# Designing a minibinder against a bacterial immunity protein

A tyrosine on a long loop marks the binding site of this target, a colicin/pyocin immunity protein from Bacteroidota. The site also takes in two phenylalanines, several charged residues and a hydrophobic patch on the C-terminal helix. All structures and binding effects described here are inferred by computation, not observed.

Target sequence: MKKEHQIILDLIASYLEQKPDQRFGQALFNLNVNEFQETIDPRNPNYNIRDIHGDNDLEIIERIKNRLNLMNS

Starting minibinder, 94 residues: MSIKEKLKNKKEKKKVLKNAIKFEKETLDKTLNQKEFVKELGKELDNLSEEDVYDVLEVFVKEGYIKVYAGQINGYTKPIRLELIKEKIKKLMQ

Folding the sequences together gives this model.
């Protein structure tokens, strides 16, 4: 298995062990796997769907780690 | 005095940003749509009105203390989150 994929799977598994009642899709959302769009005007949010198909695996790892760090602080 | 005028005061700015940090942490594992986000943030910011919440967000987005993110999970679920720019806030807090 590619190292980056193993890291991602391990991070998600660790989170789900701590949050066993969350559905898998909820966990991916809460871990920021699908990063959302930044909005400049809060009154008119940018709801465009962000496609992660081309995201670098290291960027995904960093997003997950940042969310976990905020949750555990 | 408007909330925008109150936020020119550094002490008021620090107070609001501290409460926004609490809100960020408390909502990390929640899915809030725009209406829920504004309502719940308003409660955290001493029961600010919807318009005052938007004014706070506008000020801090412009000043670089807050980023707002939005997304779409499906046609009905359009979550909004905020992110506090901790490095900039630390400099303000000294």
């Amino acid at each position: 298995m590619k190292k980056e994929h193993q890291i991602i799977l391990d991070l998600i598994a660790s989170y789900l062990e701590q949050k066993p009642d969350q559905r898998f899709g909820q966990a991916l959302f809460n871990l920021n796997v699908n990063e959302f769009q930044e909005t400049i005007d809060p009154r008119n949010p940018n709801y465009n769907i962000r496609d992660i198909h081309g995201d670098n695996d290291l960027e995904i790892i960093e997003r997950i780690k940042n969310r976990l760090n905020l949750m555990n602080s | 005095m408007s909330i925008k005028e109150k936020l020119k005061n550094k002490k008021e700015k620090k107070k609001v940003l501290k409460n926004a940090i609490k809100f960020e942490k408390e909502t990390l594992d929640k899915t809030l749509n725009q209406k829920e986000f504004v309502k719940e943030l308003g409660k955290e910011l001493d029961n600010l009105s919807e318009e005052d919440v938007y004014d706070v967000l506008e000020v801090f987005v412009k000043e670089g203390y807050i980023k707002v993110y939005a997304g779409q999970i499906n046609g009905y679920t359009k979550p909004i989150r905020l992110e506090l720019i901790k490095e900039k806030i630390k400099k303000l807090m000294q």

The tyrosine is target Tyr47. Each mutant is built on the best design so far, called the template, and compared with it.

## The loop after the binder's second helix

The first replacement, Thr31Val, alters a binder loop residue that rests against target Phe29. The variant is predicted to gain affinity and becomes the template. Val31 lies against target Gln22 and Gln26, and the backbone of binder Lys30 gains a hydrogen bond to target Asn30, although binder Ala70 loses one to target Gln37. Exchanging a hydroxyl for a methyl may let the loop settle more favorably.

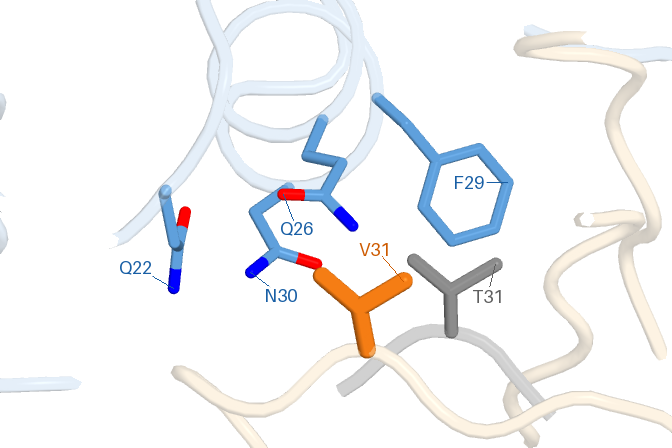
Thr31Val near target Gln22, Gln26, Phe29 and Asn30, with the old side chain gray, the new one orange and target residues blue. In every panel, a dashed line is a polar contact in that particular model; the discussion ignores those that don't recur across predictions.

Lys30Gln changes the binder residue whose backbone now bonds to target Asn30. In its presence, predicted binding is diminished, and the template stands. Gln30 only grazes Asn30, and a salt bridge from binder Lys67 to target Glu38 disappears. Since the original bond uses the backbone, the side chain probably acts indirectly, through loop conformation.

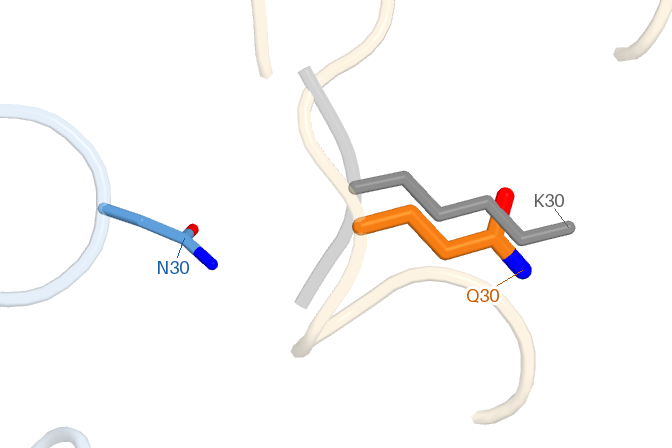
Lys30Gln beside target Asn30.

## The fourth helix, first strand and nearby loops

The next mutant combines Lys25Arg, Leu28Met, Tyr54Trp and Leu57Phe. Binder Lys25 brushes target Ser73, while Leu28 contacts target Arg67, Leu70 and Met71. On the fourth helix, Tyr54 and Leu57 cover target Pro42, with Tyr54 also reaching Arg43. Engineered into the template, the set loosens modelled binding and is discarded. No reliable bound arrangement emerges. The longer or bulkier side chains may crowd the interface, but none can be singled out.

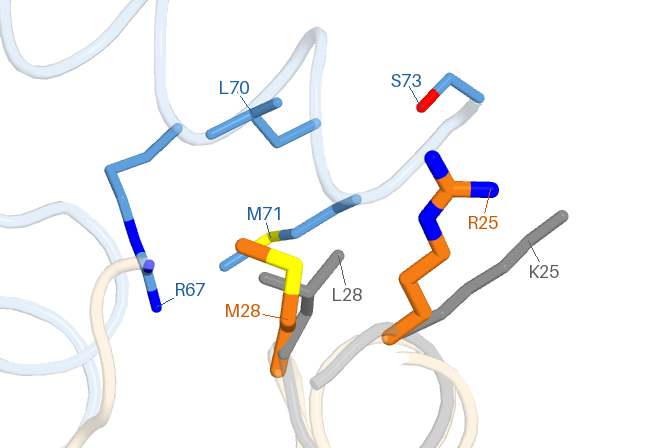
Leu28Met and Lys25Arg near target Arg67, Leu70, Met71 and Ser73.

Leu57Val, Lys67His, Ala70His and Lys78Met alter binder residues that touch target Pro42, Glu38 and, for the latter two, Tyr47. This variant is predicted to lose much of its affinity and is dropped. Its placement is uncertain; lost positive charge and a ring in place of a small alanine are both plausible causes.

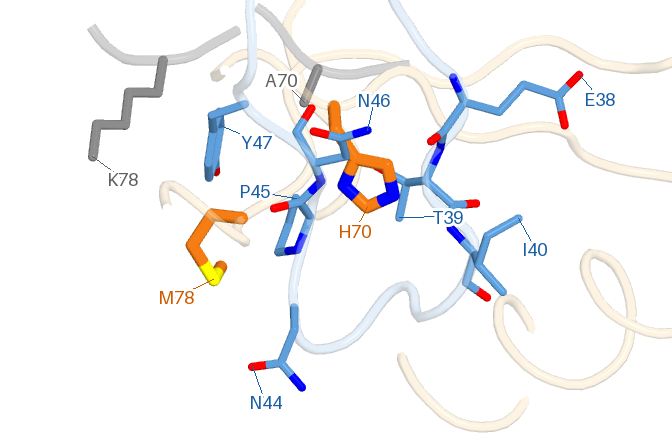
Ala70His and Lys78Met, overlaid on the earlier design's pose, near target Thr39, Pro45 and Tyr47.

Another mutant carries Leu28Val, Glu58Asp, Lys67Arg and Tyr69Leu. Binder Leu28 sits on target Leu70 and Met71, Glu58 skims Pro42 and Arg43, Lys67 pairs with Glu38, and Tyr69 lies along Phe36, Gln37 and Glu38. With these replacements, computed binding is enhanced, and all four enter the template.

Val28 keeps its hydrophobic partners, and Leu69 retains target Phe36 and Glu38. Asp58 forms a salt bridge with target Arg43 despite approaching Asp41, while binder Arg67 engages both target Glu35 and Glu38. The backbone bond from binder Ala70 to target Gln37 also returns. Better charge pairing is a likely contributor, though the credit cannot be divided.

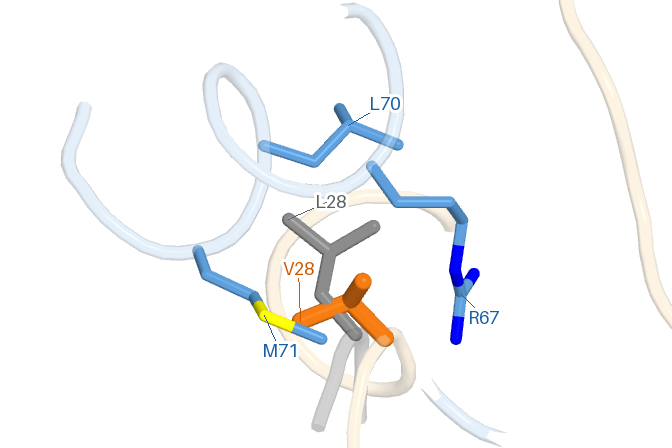
Leu28Val beside target Arg67, Leu70 and Met71.

## Loops facing target Tyr47 and Met71

Lys78Ile replaces a binder loop residue lying against target Tyr47. Introduced into the template, it is predicted to loosen binding greatly and is not kept. Ile78 still touches the tyrosine, but binder Ile80 no longer does. A branched, uncharged side chain may fit here less well than flexible lysine.

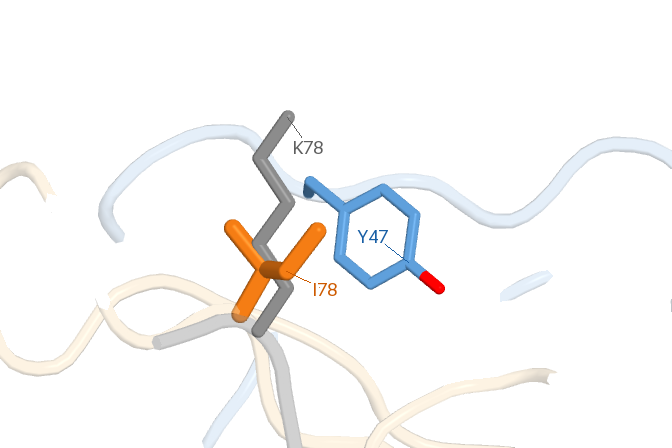
Lys78Ile against target Tyr47.

Asp29Leu changes a binder loop residue with no lasting target contact in the current template. The variant gains predicted affinity and becomes the new template. Leu29 nestles against target Asn30 and Met71, probably extending the hydrophobic contact made by binder Val28, a role poorly suited to a carboxylate.

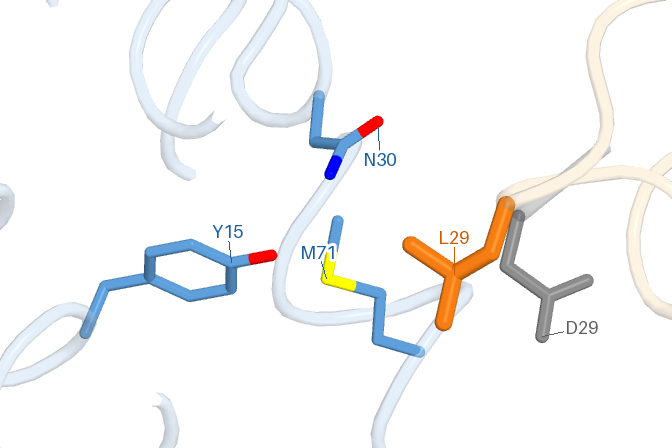
Asp29Leu near target Tyr15, Asn30 and Met71.

## Around target Phe29, Phe36 and Tyr47

Arg81Glu reverses a charge on the binder's second strand. Arg81 hydrogen-bonds to target Asn32 and the backbone of Phe29, and leans on Phe36, while sitting near the like-charged target Arg67. In the presence of glutamate, predicted binding is greatly diminished, so arginine stays. The complex has no dependable model. Any relief of repulsion seems outweighed by the loss of arginine's hydrogen-bond donors.

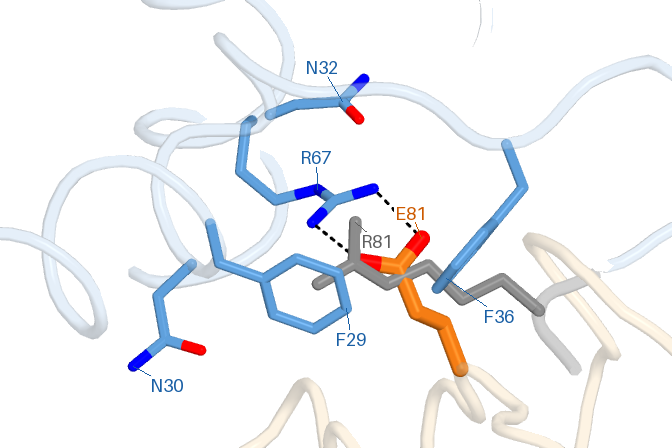
Arg81Glu among target Phe29, Asn32, Phe36 and Arg67.

Arg81Ala trims the same side chain to a methyl group. The replacement sharply loosens modelled binding and is rejected, again with no well-defined complex. Alanine adds no negative charge, which suggests that losing arginine's contacts is damaging in itself.

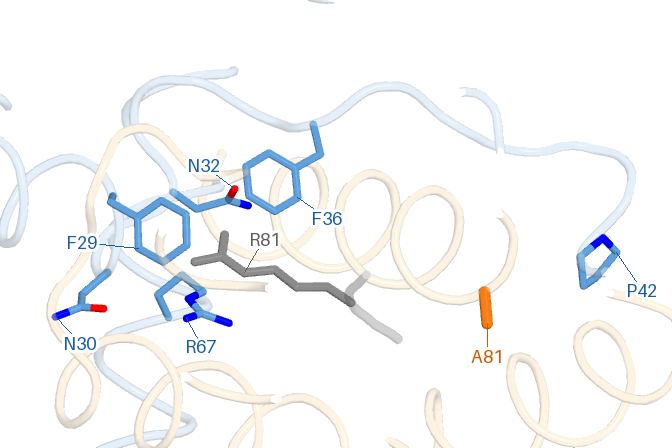
Arg81Ala, overlaid on the earlier design's pose, near target Phe29, Asn32 and Phe36.

Arg81Met offers a long, nonpolar side chain in place of the one that bonds to target Phe29 and Asn32. This variant is expected to lose a great deal of affinity and is set aside. Met81 still meets target Phe36 but makes neither hydrogen bond, so packing alone appears insufficient.

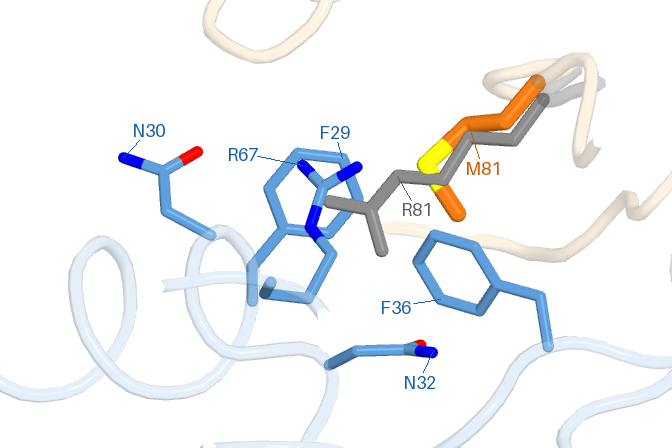
Arg81Met near target Phe29, Asn32 and Phe36.

Lys78Ile, at the binder's contact with target Tyr47, is now tested in the template containing Leu29. Computed binding is diminished, and lysine is retained. Ile78 again touches Tyr47, and this time no other contact is lost, so the contacts do not explain the decline.

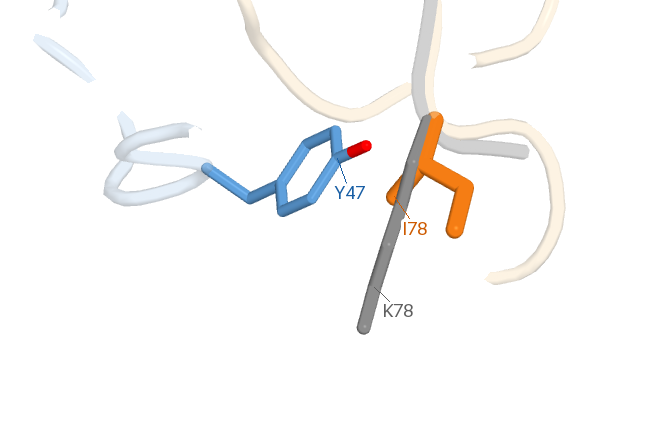
Lys78Ile beside target Tyr47.

Val28Leu and Asp58Glu restore two starting residues, together with Gln72Val and Pro79Ala. Binder Val28 contacts the target's C-terminal helix, and Asp58 pairs with Arg43. Gln72 bonds to the backbone of target Tyr47 and touches Ile49, while Pro79 spans Phe29 and Phe36. Engineered into the template, the combination loosens predicted binding and is abandoned.

Leu28 keeps its partners, but Glu58 makes no salt bridge, Val72 has no side-chain group for hydrogen bonding, and Ala79 reaches only target Phe36. Binder Gln34 also loses its bond to target Tyr47, and Leu29 leaves target Met71. Any of these losses could contribute.

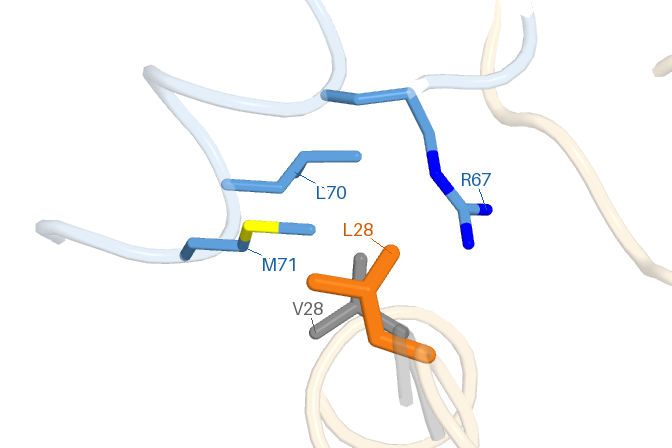
Val28Leu beside target Arg67, Leu70 and Met71.

Arg81Asn puts a short amide in place of the binder arginine that bonds to target Phe29 and Asn32. The variant suffers a large predicted loss of affinity and is not adopted. It cannot be placed with confidence. Asparagine can donate hydrogen bonds but probably lacks the reach, so polarity alone also seems insufficient.

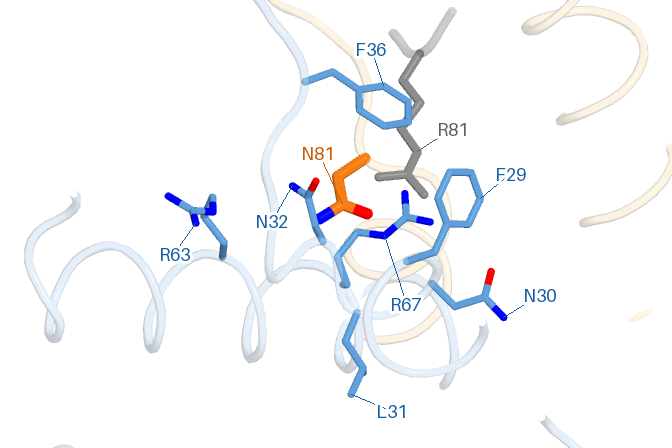
Arg81Asn, overlaid on the earlier design's pose, near target Phe29, Asn32 and Phe36.

## Along the target's long loop

Asp58Gln, Ala70Leu, Lys78Phe and Pro79Glu are introduced together. Binder Asp58 pairs with target Arg43, Ala70 bonds to the backbone of Gln37, Ala70 and Lys78 both touch Tyr47, and Pro79 meets Phe29 and Phe36. With this set, modelled binding is severely diminished, and the template is unchanged. The binding mode is unresolved, but added bulk around Tyr47 and a carboxylate beside two phenylalanines could each be costly.

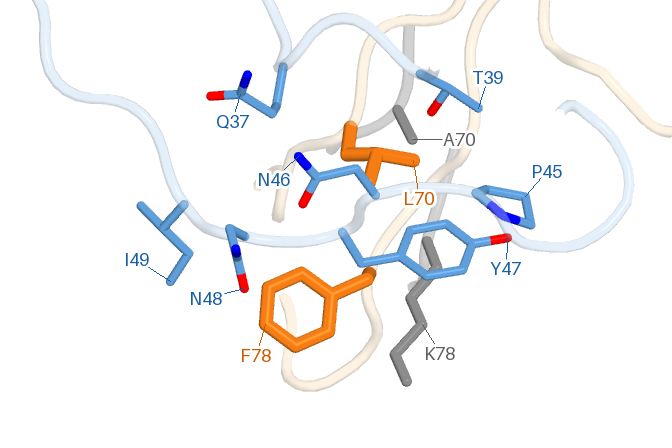
Ala70Leu and Lys78Phe, overlaid on the earlier design's pose, near target Gln37, Pro45 and Tyr47.

The next mutant joins Gln34Glu, Glu51Leu, Arg67Tyr and Gly71Glu. Binder Gln34 touches target Pro45 and bonds to Tyr47, Glu51 pairs with Arg43, Arg67 pairs with Glu35 and Glu38, and Gly71 grazes Phe36 and Tyr47. These replacements are predicted to loosen binding greatly and are discarded. No trustworthy complex results, perhaps because charge partners are removed for both Arg43 and the target's glutamates.

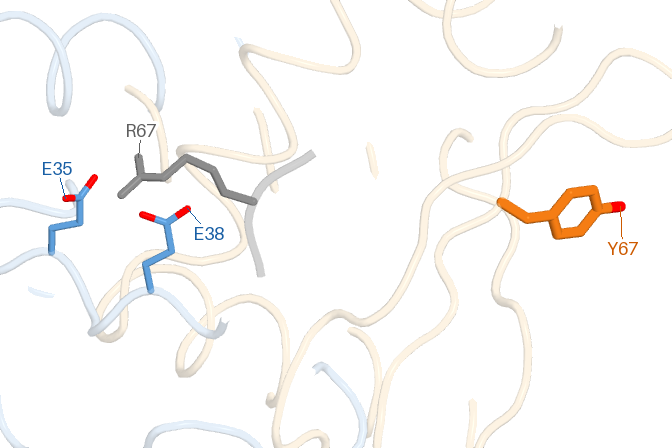
Arg67Tyr, overlaid on the earlier design's pose, near target Glu35 and Glu38.

Val61Ile enlarges a residue on the binder's fourth helix that only skims target Thr39, Ile40 and Pro42. The variant keeps about the same predicted affinity, so the template remains. Ile61 now rests on Pro42, and binder Gln34 gains a bond to the backbone of target Arg43. The extra carbon seems tolerated but adds little, possibly because binder Tyr54 and Leu57 already cover the proline.

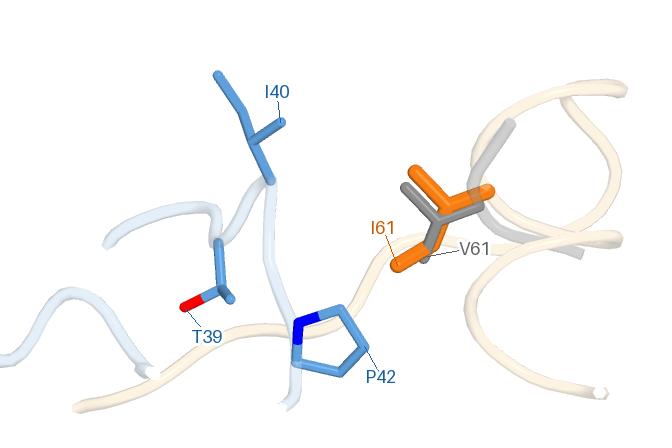
Val61Ile near target Thr39, Ile40 and Pro42.

Glu24Gln, Glu51Arg, Val68Ala and Glu83Pro make up another mutant. Binder Glu24 touches target Leu70, Glu51 pairs with Arg43, Val68 lies on Thr39 and bonds to its backbone, and Glu83 bonds to Asn32. In their presence, computed binding is greatly diminished, and none is kept. The binder finds no convincing position. Arg51 may repel target Arg43, and proline may distort the second strand, but these effects are not separated.

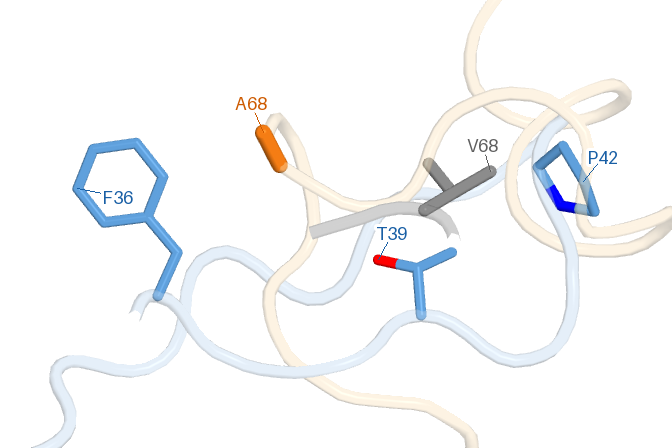
Val68Ala, overlaid on the earlier design's pose, near target Phe36, Thr39 and Pro42.

## What the target wants from a binder

The best design carries Leu28Val, Asp29Leu, Thr31Val, Glu58Asp, Lys67Arg and Tyr69Leu. It is predicted to bind far better than the starting minibinder, with a confidently modelled interface.

Final sequence: MSIKEKLKNKKEKKKVLKNAIKFEKETVLKVLNQKEFVKELGKELDNLSEEDVYDVLDVFVKEGYIRVLAGQINGYTKPIRLELIKEKIKKLMQ

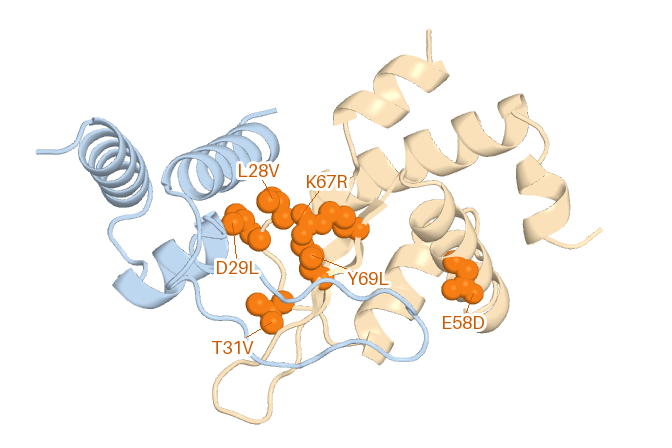
The final complex, with the target pale blue, the binder pale orange and side chains that differ from the start as orange spheres.

The predictions most clearly favor arginine at binder position 81, where it combines reach with hydrogen bonds to target Phe29 and Asn32; acidic, small, nonpolar and short polar substitutes all fare far worse. Single replacements also favor lysine over isoleucine at 78, against target Tyr47, and over glutamine at 30. Aliphatic side chains suit binder positions 29 and 31, which in the final design meet target Met71 and Phe29, respectively.

Other preferences rest on combined replacements and are less certain. The models favor acidic binder residues at 51, 55 and 58 around target Arg43, and arginine at 67 facing target Glu35 and Glu38. Binder Val68 and Ala70 pair with the backbone of the target's long loop, while Val28, Tyr54, Leu57, Leu69 and Pro79 supply packing, and Gln34 and Gln72 bond to target Tyr47. The predictions argue against stripping these charge pairs or placing bulky side chains at binder position 70, and they show no clear gain from enlarging position 61.